Interviewer: The target is a bacterial DUF4325 domain-containing protein: MIIDEINIANDFSDTPGARYKKDGPFSGEEFLEKHLRPKFINGLKENGEILIVLDNVWGYPSSFVSGSFGKLSIEYSSETVLKHLKFKSIDSRTRLEKIIYEINNPTRK

The starting minibinder is: MNVDFSKLSDEELKKYAIITMAYEEEGSEEAVREFEEAKKELAEKLPQFKTDDQLEQVAYLVAKPYFKYVKNR

Predicted structure:
Amino acid sequence: MIIDEINIANDFSDTPGARYKKDGPFSGEEFLEKHLRPKFINGLKENGEILIVLDNVWGYPSSFVSGSFGKLSIEYSSETVLKHLKFKSIDSRTRLEKIIYEINNPTRK
Amino acid sequence: MNVDFSKLSDEELKKYAIITMAYEEEGSEEAVREFEEAKKELAEKLPQFKTDDQLEQVAYLVAKPYFKYVKNR
């Protein structure tokens, strides 16, 4: 059951940035700390899913994805992350595929 | 990040935008290779940007004016 939502474009940025906060605004690290991890943790606690809406964003740099979803996958495992996150992407299947790939094959940095 | 686009010609900006959009939307082996080469070229033209993460961000900023949003229907 979906218990919460993150609309990245509306709730965070339509121009996601670099991997780390030190490298610029709207980083993967910032998104993870402020939005993704807190809601994901609540999803674990409530045995629920968080809906991640990917649409209306100008692009998802691989460094952003690695610093957010990839890092979360390192912290909790690919299986757990995919069990508690649900994605909506109308405008691009490729973006979703790249994010799912990173969750399954996270870059350790 | 403050990118000085005046260091790039209009033709260069269009070239890098097309390559970055192909990387973002397609992600094929060819698109990835072209994107990696584009980052090397950008590093030469904009030497203040040195890391792969920085060059990726430069490329995405170049592509921003050309990127189209897909709206929910």

Designer: Every structure and outcome here is a computed prediction, not a laboratory measurement.

Interviewer: What does the first round, Y60E+K71I, do to the binder?

Designer: It is expected to make a much weaker binder, with no reliable placement on the target. Binder Y60, in helix 3, originally rests against target G59, Y60 and P61, while loop residue K71 only grazes target N56. A charged glutamate probably replaces that ring poorly, though the two changes aren't separated.

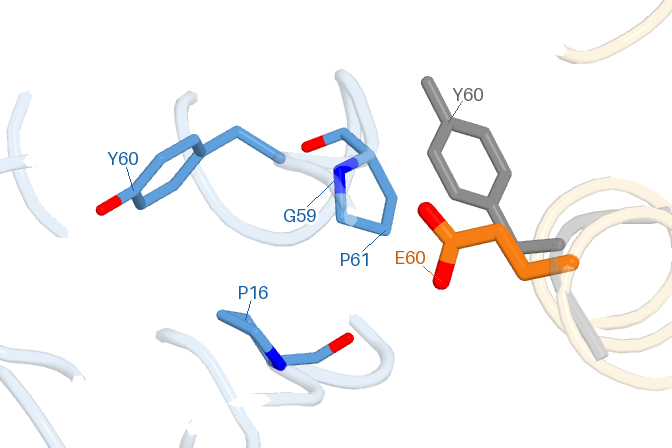
Y60E overlaid on the earlier pose, with the old side chain gray, the new one orange, and target P16, G59, Y60 and P61 blue. Dashes in these pictures mark polar contacts in a single prediction; some don't hold up in repeat predictions, and the text doesn't count them.

Interviewer: And E56K+Y69Q?

Designer: A far weaker binder is expected, with no dependable pose. Binder E56, in helix 3, hydrogen-bonds to the backbones and side chains of target S62 and S63. Lysine cannot accept hydrogen bonds as a carboxylate does, which may explain the loss. Binder Y69 has no steady contact to lose.

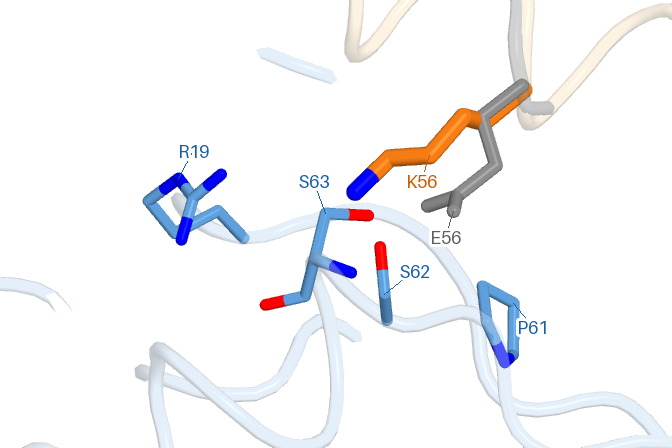
E56K overlaid on the earlier pose, with target R19, P61, S62 and S63.

Interviewer: What about E24D+K64S?

Designer: That is expected to be a weaker binder. In helix 1, the shorter D24 keeps the contact with target G59, the hydrogen bond to target Y60's backbone and the salt bridge with target R95, but its backbone bond to target K98 goes. In helix 3, S64 still meets target W58 but lacks lysine's reach to target T15. Either loss could matter.

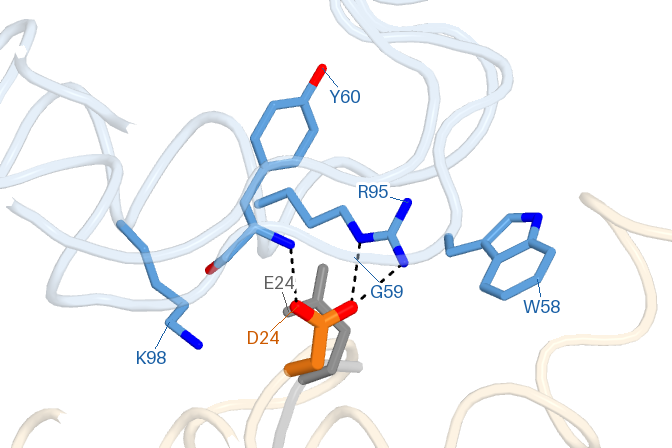
E24D with target G59, Y60, R95 and K98.

Interviewer: How does E24D+A63M fare?

Designer: It is expected to be a stronger binder, and becomes the running best. D24 behaves as before. M63 brushes target W58, where alanine had no steady contact, and binder D53 loses both its packing against target R19 and its closeness to the like-charged target D23. Since both rounds share E24D, the previous setback more likely reflects K64S.

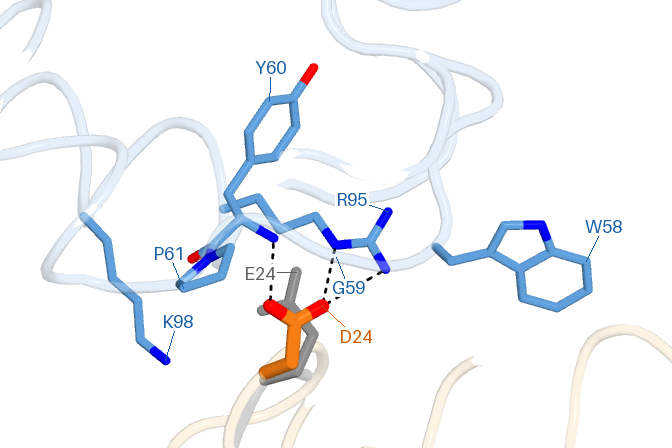
E24D with target W58, G59, Y60 and R95.

Interviewer: Building on that, E25L+D53Q?

Designer: Expect a much weaker binder, which can't be placed with confidence. Binder E25 has a salt bridge with target R95 and a backbone hydrogen bond to target T94, while D53, in helix 3, pairs with target R19 and K109. Both replacements are neutral, so lost charge pairing is a plausible cause.

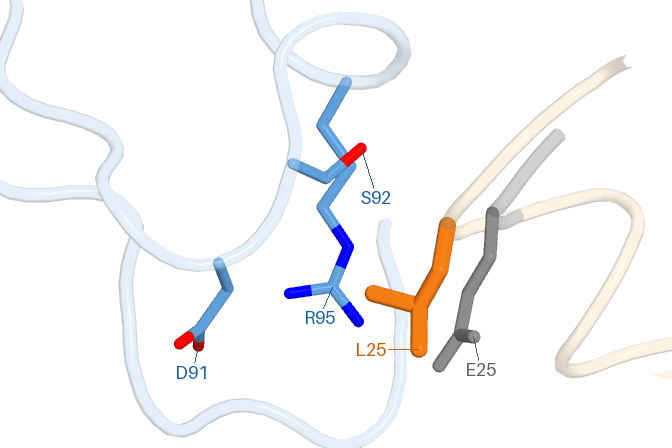
E25L with target D91, S92 and R95.

Interviewer: And D53Y+N72I?

Designer: This too is expected to be a far weaker binder, its pose uncertain. Binder loop residue N72 only skims target W58, so suspicion falls on the tyrosine, which is bulky and cannot form D53's salt bridges.

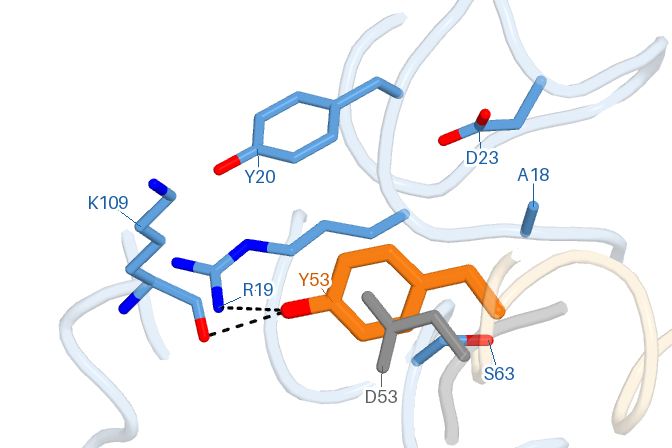
D53Y with target R19, Y20, D23 and K109.

Interviewer: What comes of E26P+D53V?

Designer: A much weaker binder is again expected, without a trustworthy pose. Proline could disturb helix 1, where E26's backbone bonds to target T94. Still, every neutral replacement of binder D53 accompanies a large drop, suggesting that target R19 and K109 favor an acidic partner.

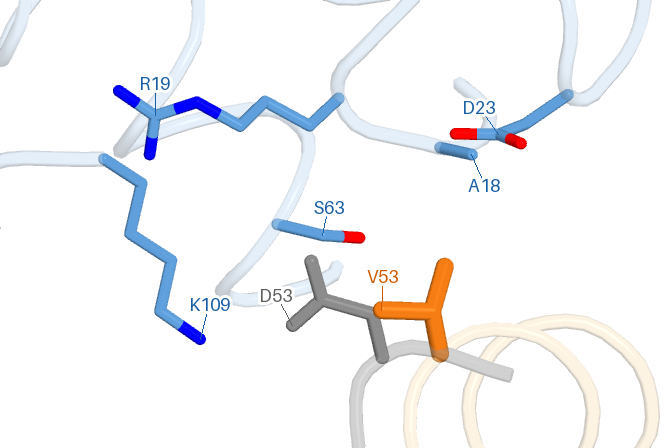
D53V with target R19, D23 and K109.

Interviewer: How about Y60L+K71M?

Designer: The expectation is a far weaker binder, with no settled placement. Leucine is hydrophobic but lacks the flat ring that binder Y60 lays against target G59, Y60 and P61. Binder K71 leans on target W58 in the running best, so its replacement may contribute.

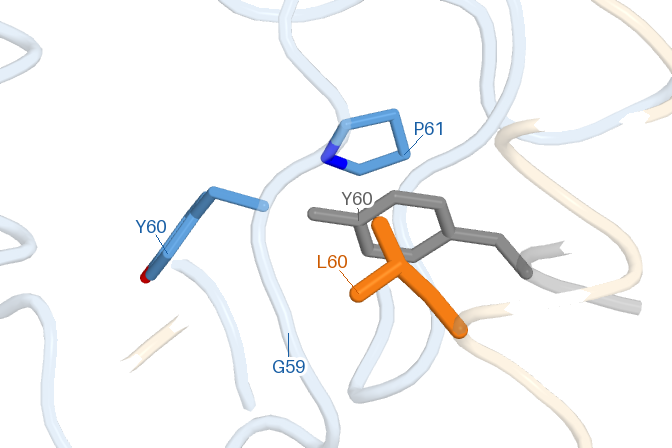
Y60L with target G59, Y60 and P61.

Interviewer: And E25D+Y60W?

Designer: That pair is expected to give a much weaker binder, with an unresolved pose. Tryptophan may be too large for the tyrosine's place beside target G59 and P61, or the shorter D25 may miss target R95.

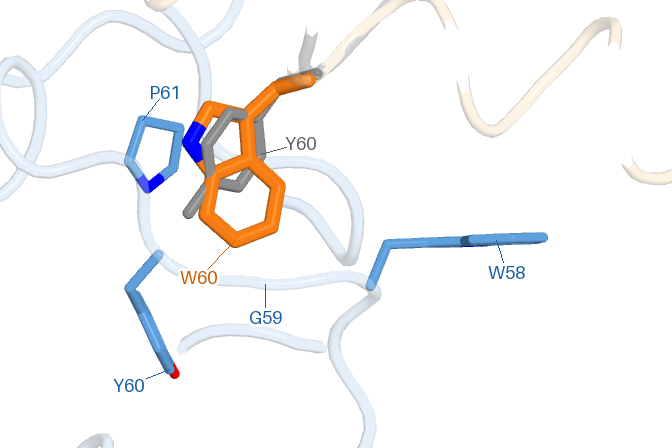
Y60W with target W58, G59, Y60 and P61.

Interviewer: What does Q57T+N72V do?

Designer: A weaker binder is expected. Binder Q57 lies against target G17 and A18 and hydrogen-bonds to the latter's backbone. Threonine, apparently too short, only grazes target A18 and S63. Binder positions 72 and 68 also lose touch with target W58.

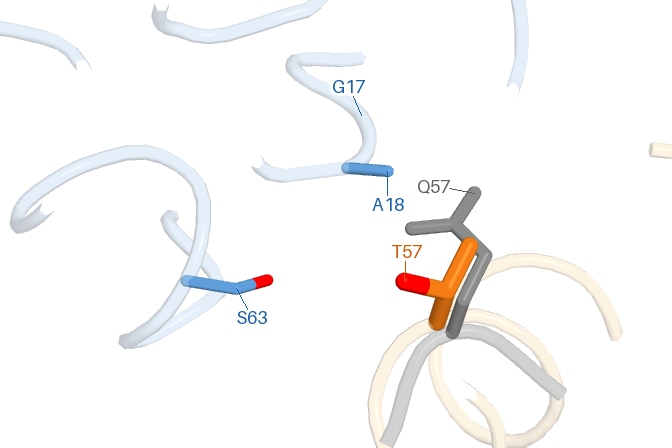
Q57T with target G17, A18 and S63.

Interviewer: And E26K+K64D?

Designer: It is expected to be a weaker binder. K26 keeps the hydrogen bond to target T94, which uses the binder's backbone. D64 loses target T15 and scarcely reaches target W58, although binder M63 now settles against that ring. As with K64S, lysine's long side chain seems to be missed.

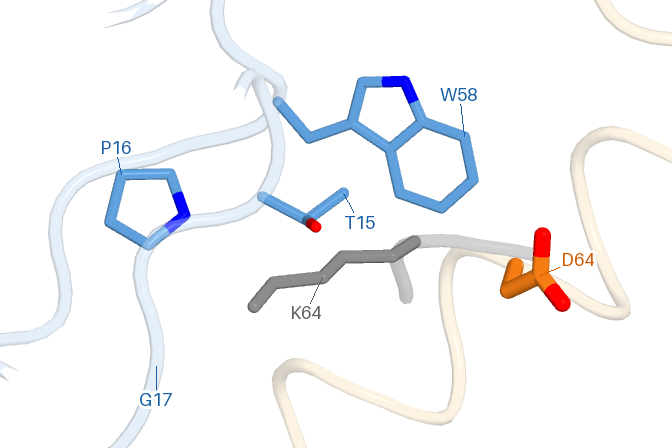
K64D with target T15, P16, G17 and W58.

Interviewer: What about M63V+N72A?

Designer: It is expected to be about as strong a binder, so the running best stays. Valine brushes target W58 as methionine does, A72 gives up a faint contact there, and binder K64 gains a salt bridge with target D14. Both changed positions look tolerant.

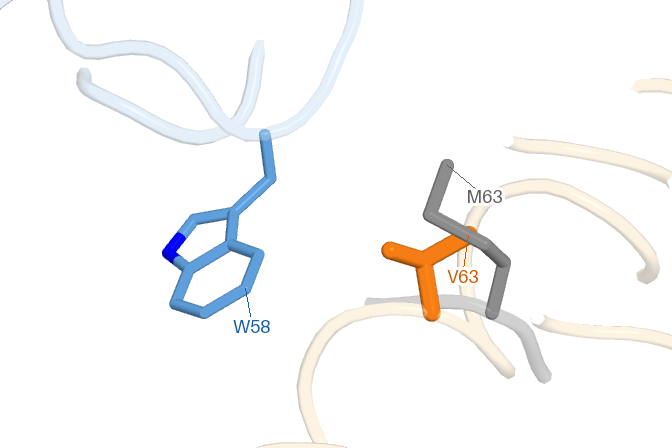
M63V with target W58.

Interviewer: How does I18E+P65A fare?

Designer: A much stronger binder is expected, and this becomes the running best. Neither position steadily touches the target, before or after. Binder K64 gains a hydrogen bond to target T15, but contacts hardly explain so large a gain. Removing proline may steady helix 3, though I18E in helix 1 could also be responsible.

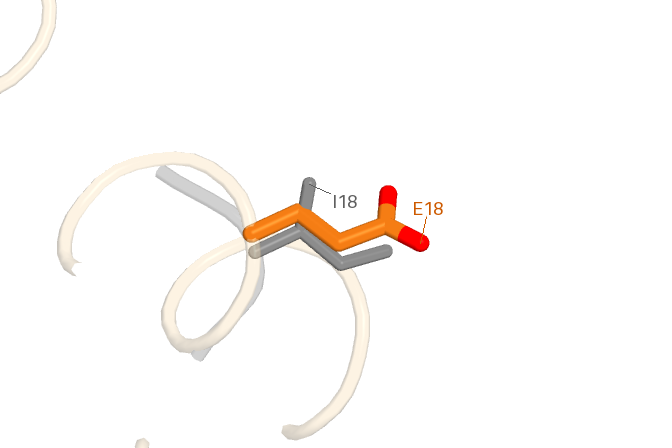
I18E, with no target residue close enough to draw.

Interviewer: From there, Y60E+F67I?

Designer: That is expected to be a far weaker binder, lacking a reliable pose. Helix 3 loses both the tyrosine covering target G59, Y60 and P61 and the phenylalanine against target W58. Neither replacement is likely to reproduce that aromatic packing.

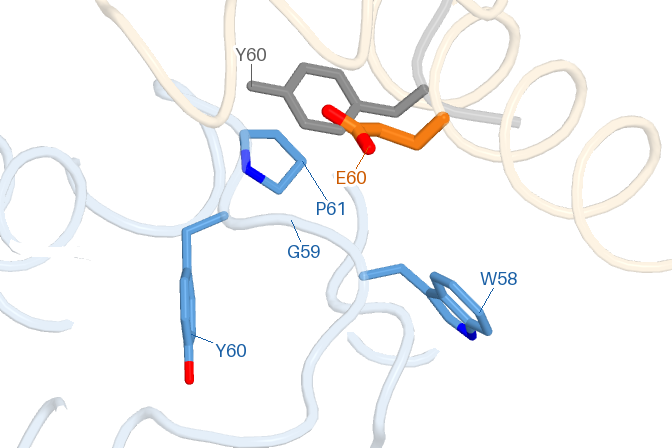
Y60E with target W58, G59, Y60 and P61.

Interviewer: And D24G+E26D?

Designer: Expect a weaker binder. Glycine gives up D24's hold on target G59, Y60 and R95, leaving glancing contacts, while binder position 26 stays peripheral. New packing of binder D53 against target S63, and binder M63 against target W58, apparently doesn't compensate.

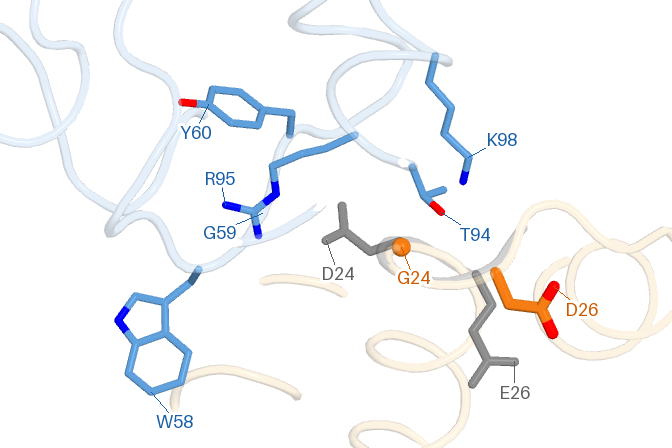
D24G+E26D with target G59, Y60, T94, R95 and K98.

Interviewer: What happens with D24K+F67P?

Designer: The result is expected to be a much weaker binder, with no convincing placement. Lysine puts a positive charge where D24 pairs with target R95. Proline removes the ring against target W58 and may distort helix 3. Either could be enough.

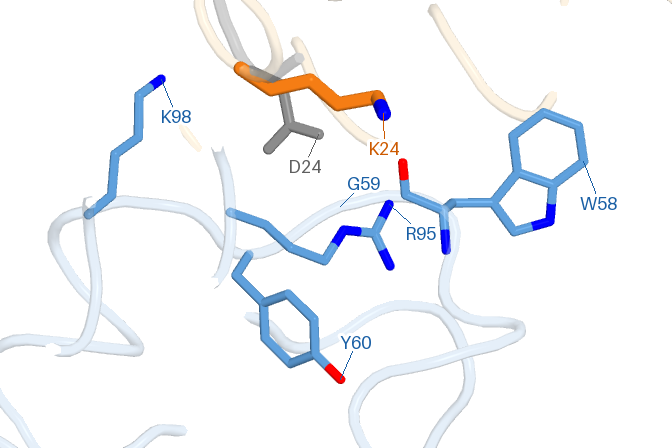
D24K with target G59, Y60, R95 and K98.

Interviewer: And E56T+F67Y?

Designer: A far weaker binder is expected. Y67 still rests against target W58, but T56 loses the hydrogen bonds to target S62 and S63 and merely skims target P61. That loss probably outweighs new bonds elsewhere to target K98, D23 and D14.

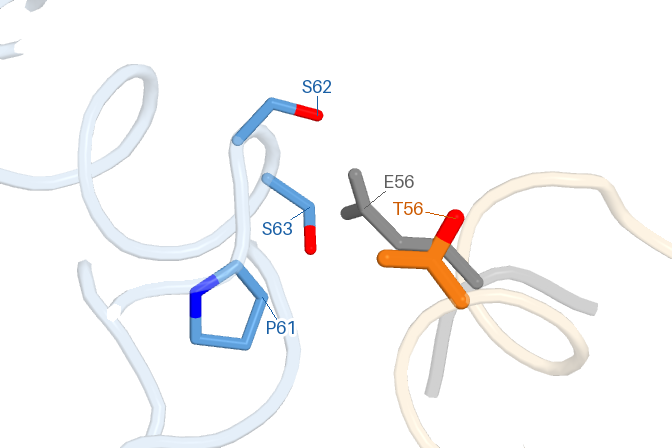
E56T with target P61, S62 and S63.

Interviewer: Which design is best overall?

Designer: The one carrying I18E+E24D+A63M+P65A. It has a confidently predicted interface and is expected to be a much stronger binder than the start: MNVDFSKLSDEELKKYAEITMAYDEEGSEEAVREFEEAKKELAEKLPQFKTDDQLEQVAYLVMKAYFKYVKNR

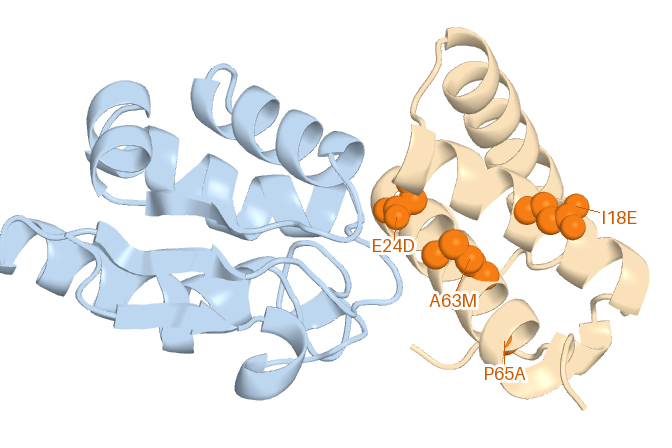
The final complex, target pale blue and binder pale orange, with side chains that differ from the start as orange spheres.

Interviewer: So what does this target want from a binder?

Designer: The predictions favor acidic side chains: aspartate or glutamate at binder position 24 for target R95 and the target Y60 backbone, aspartate at 53 for target R19, and glutamate at 56 for target S62 and S63. Binder E25 may help at target R95 too. They also favor tyrosine at binder position 60 against target G59 to P61, an aromatic ring at 67 against target W58, and the reach of binder Q57 and K64.

Changes come in pairs, so these individual roles are inferences. The predictions argue against neutralizing or reversing those acids, shortening binder residues 56, 57 or 64, or replacing binder Y60, even with tryptophan. Proline in the contacting helices looks best avoided, and positions that never touch the target also deserve attention.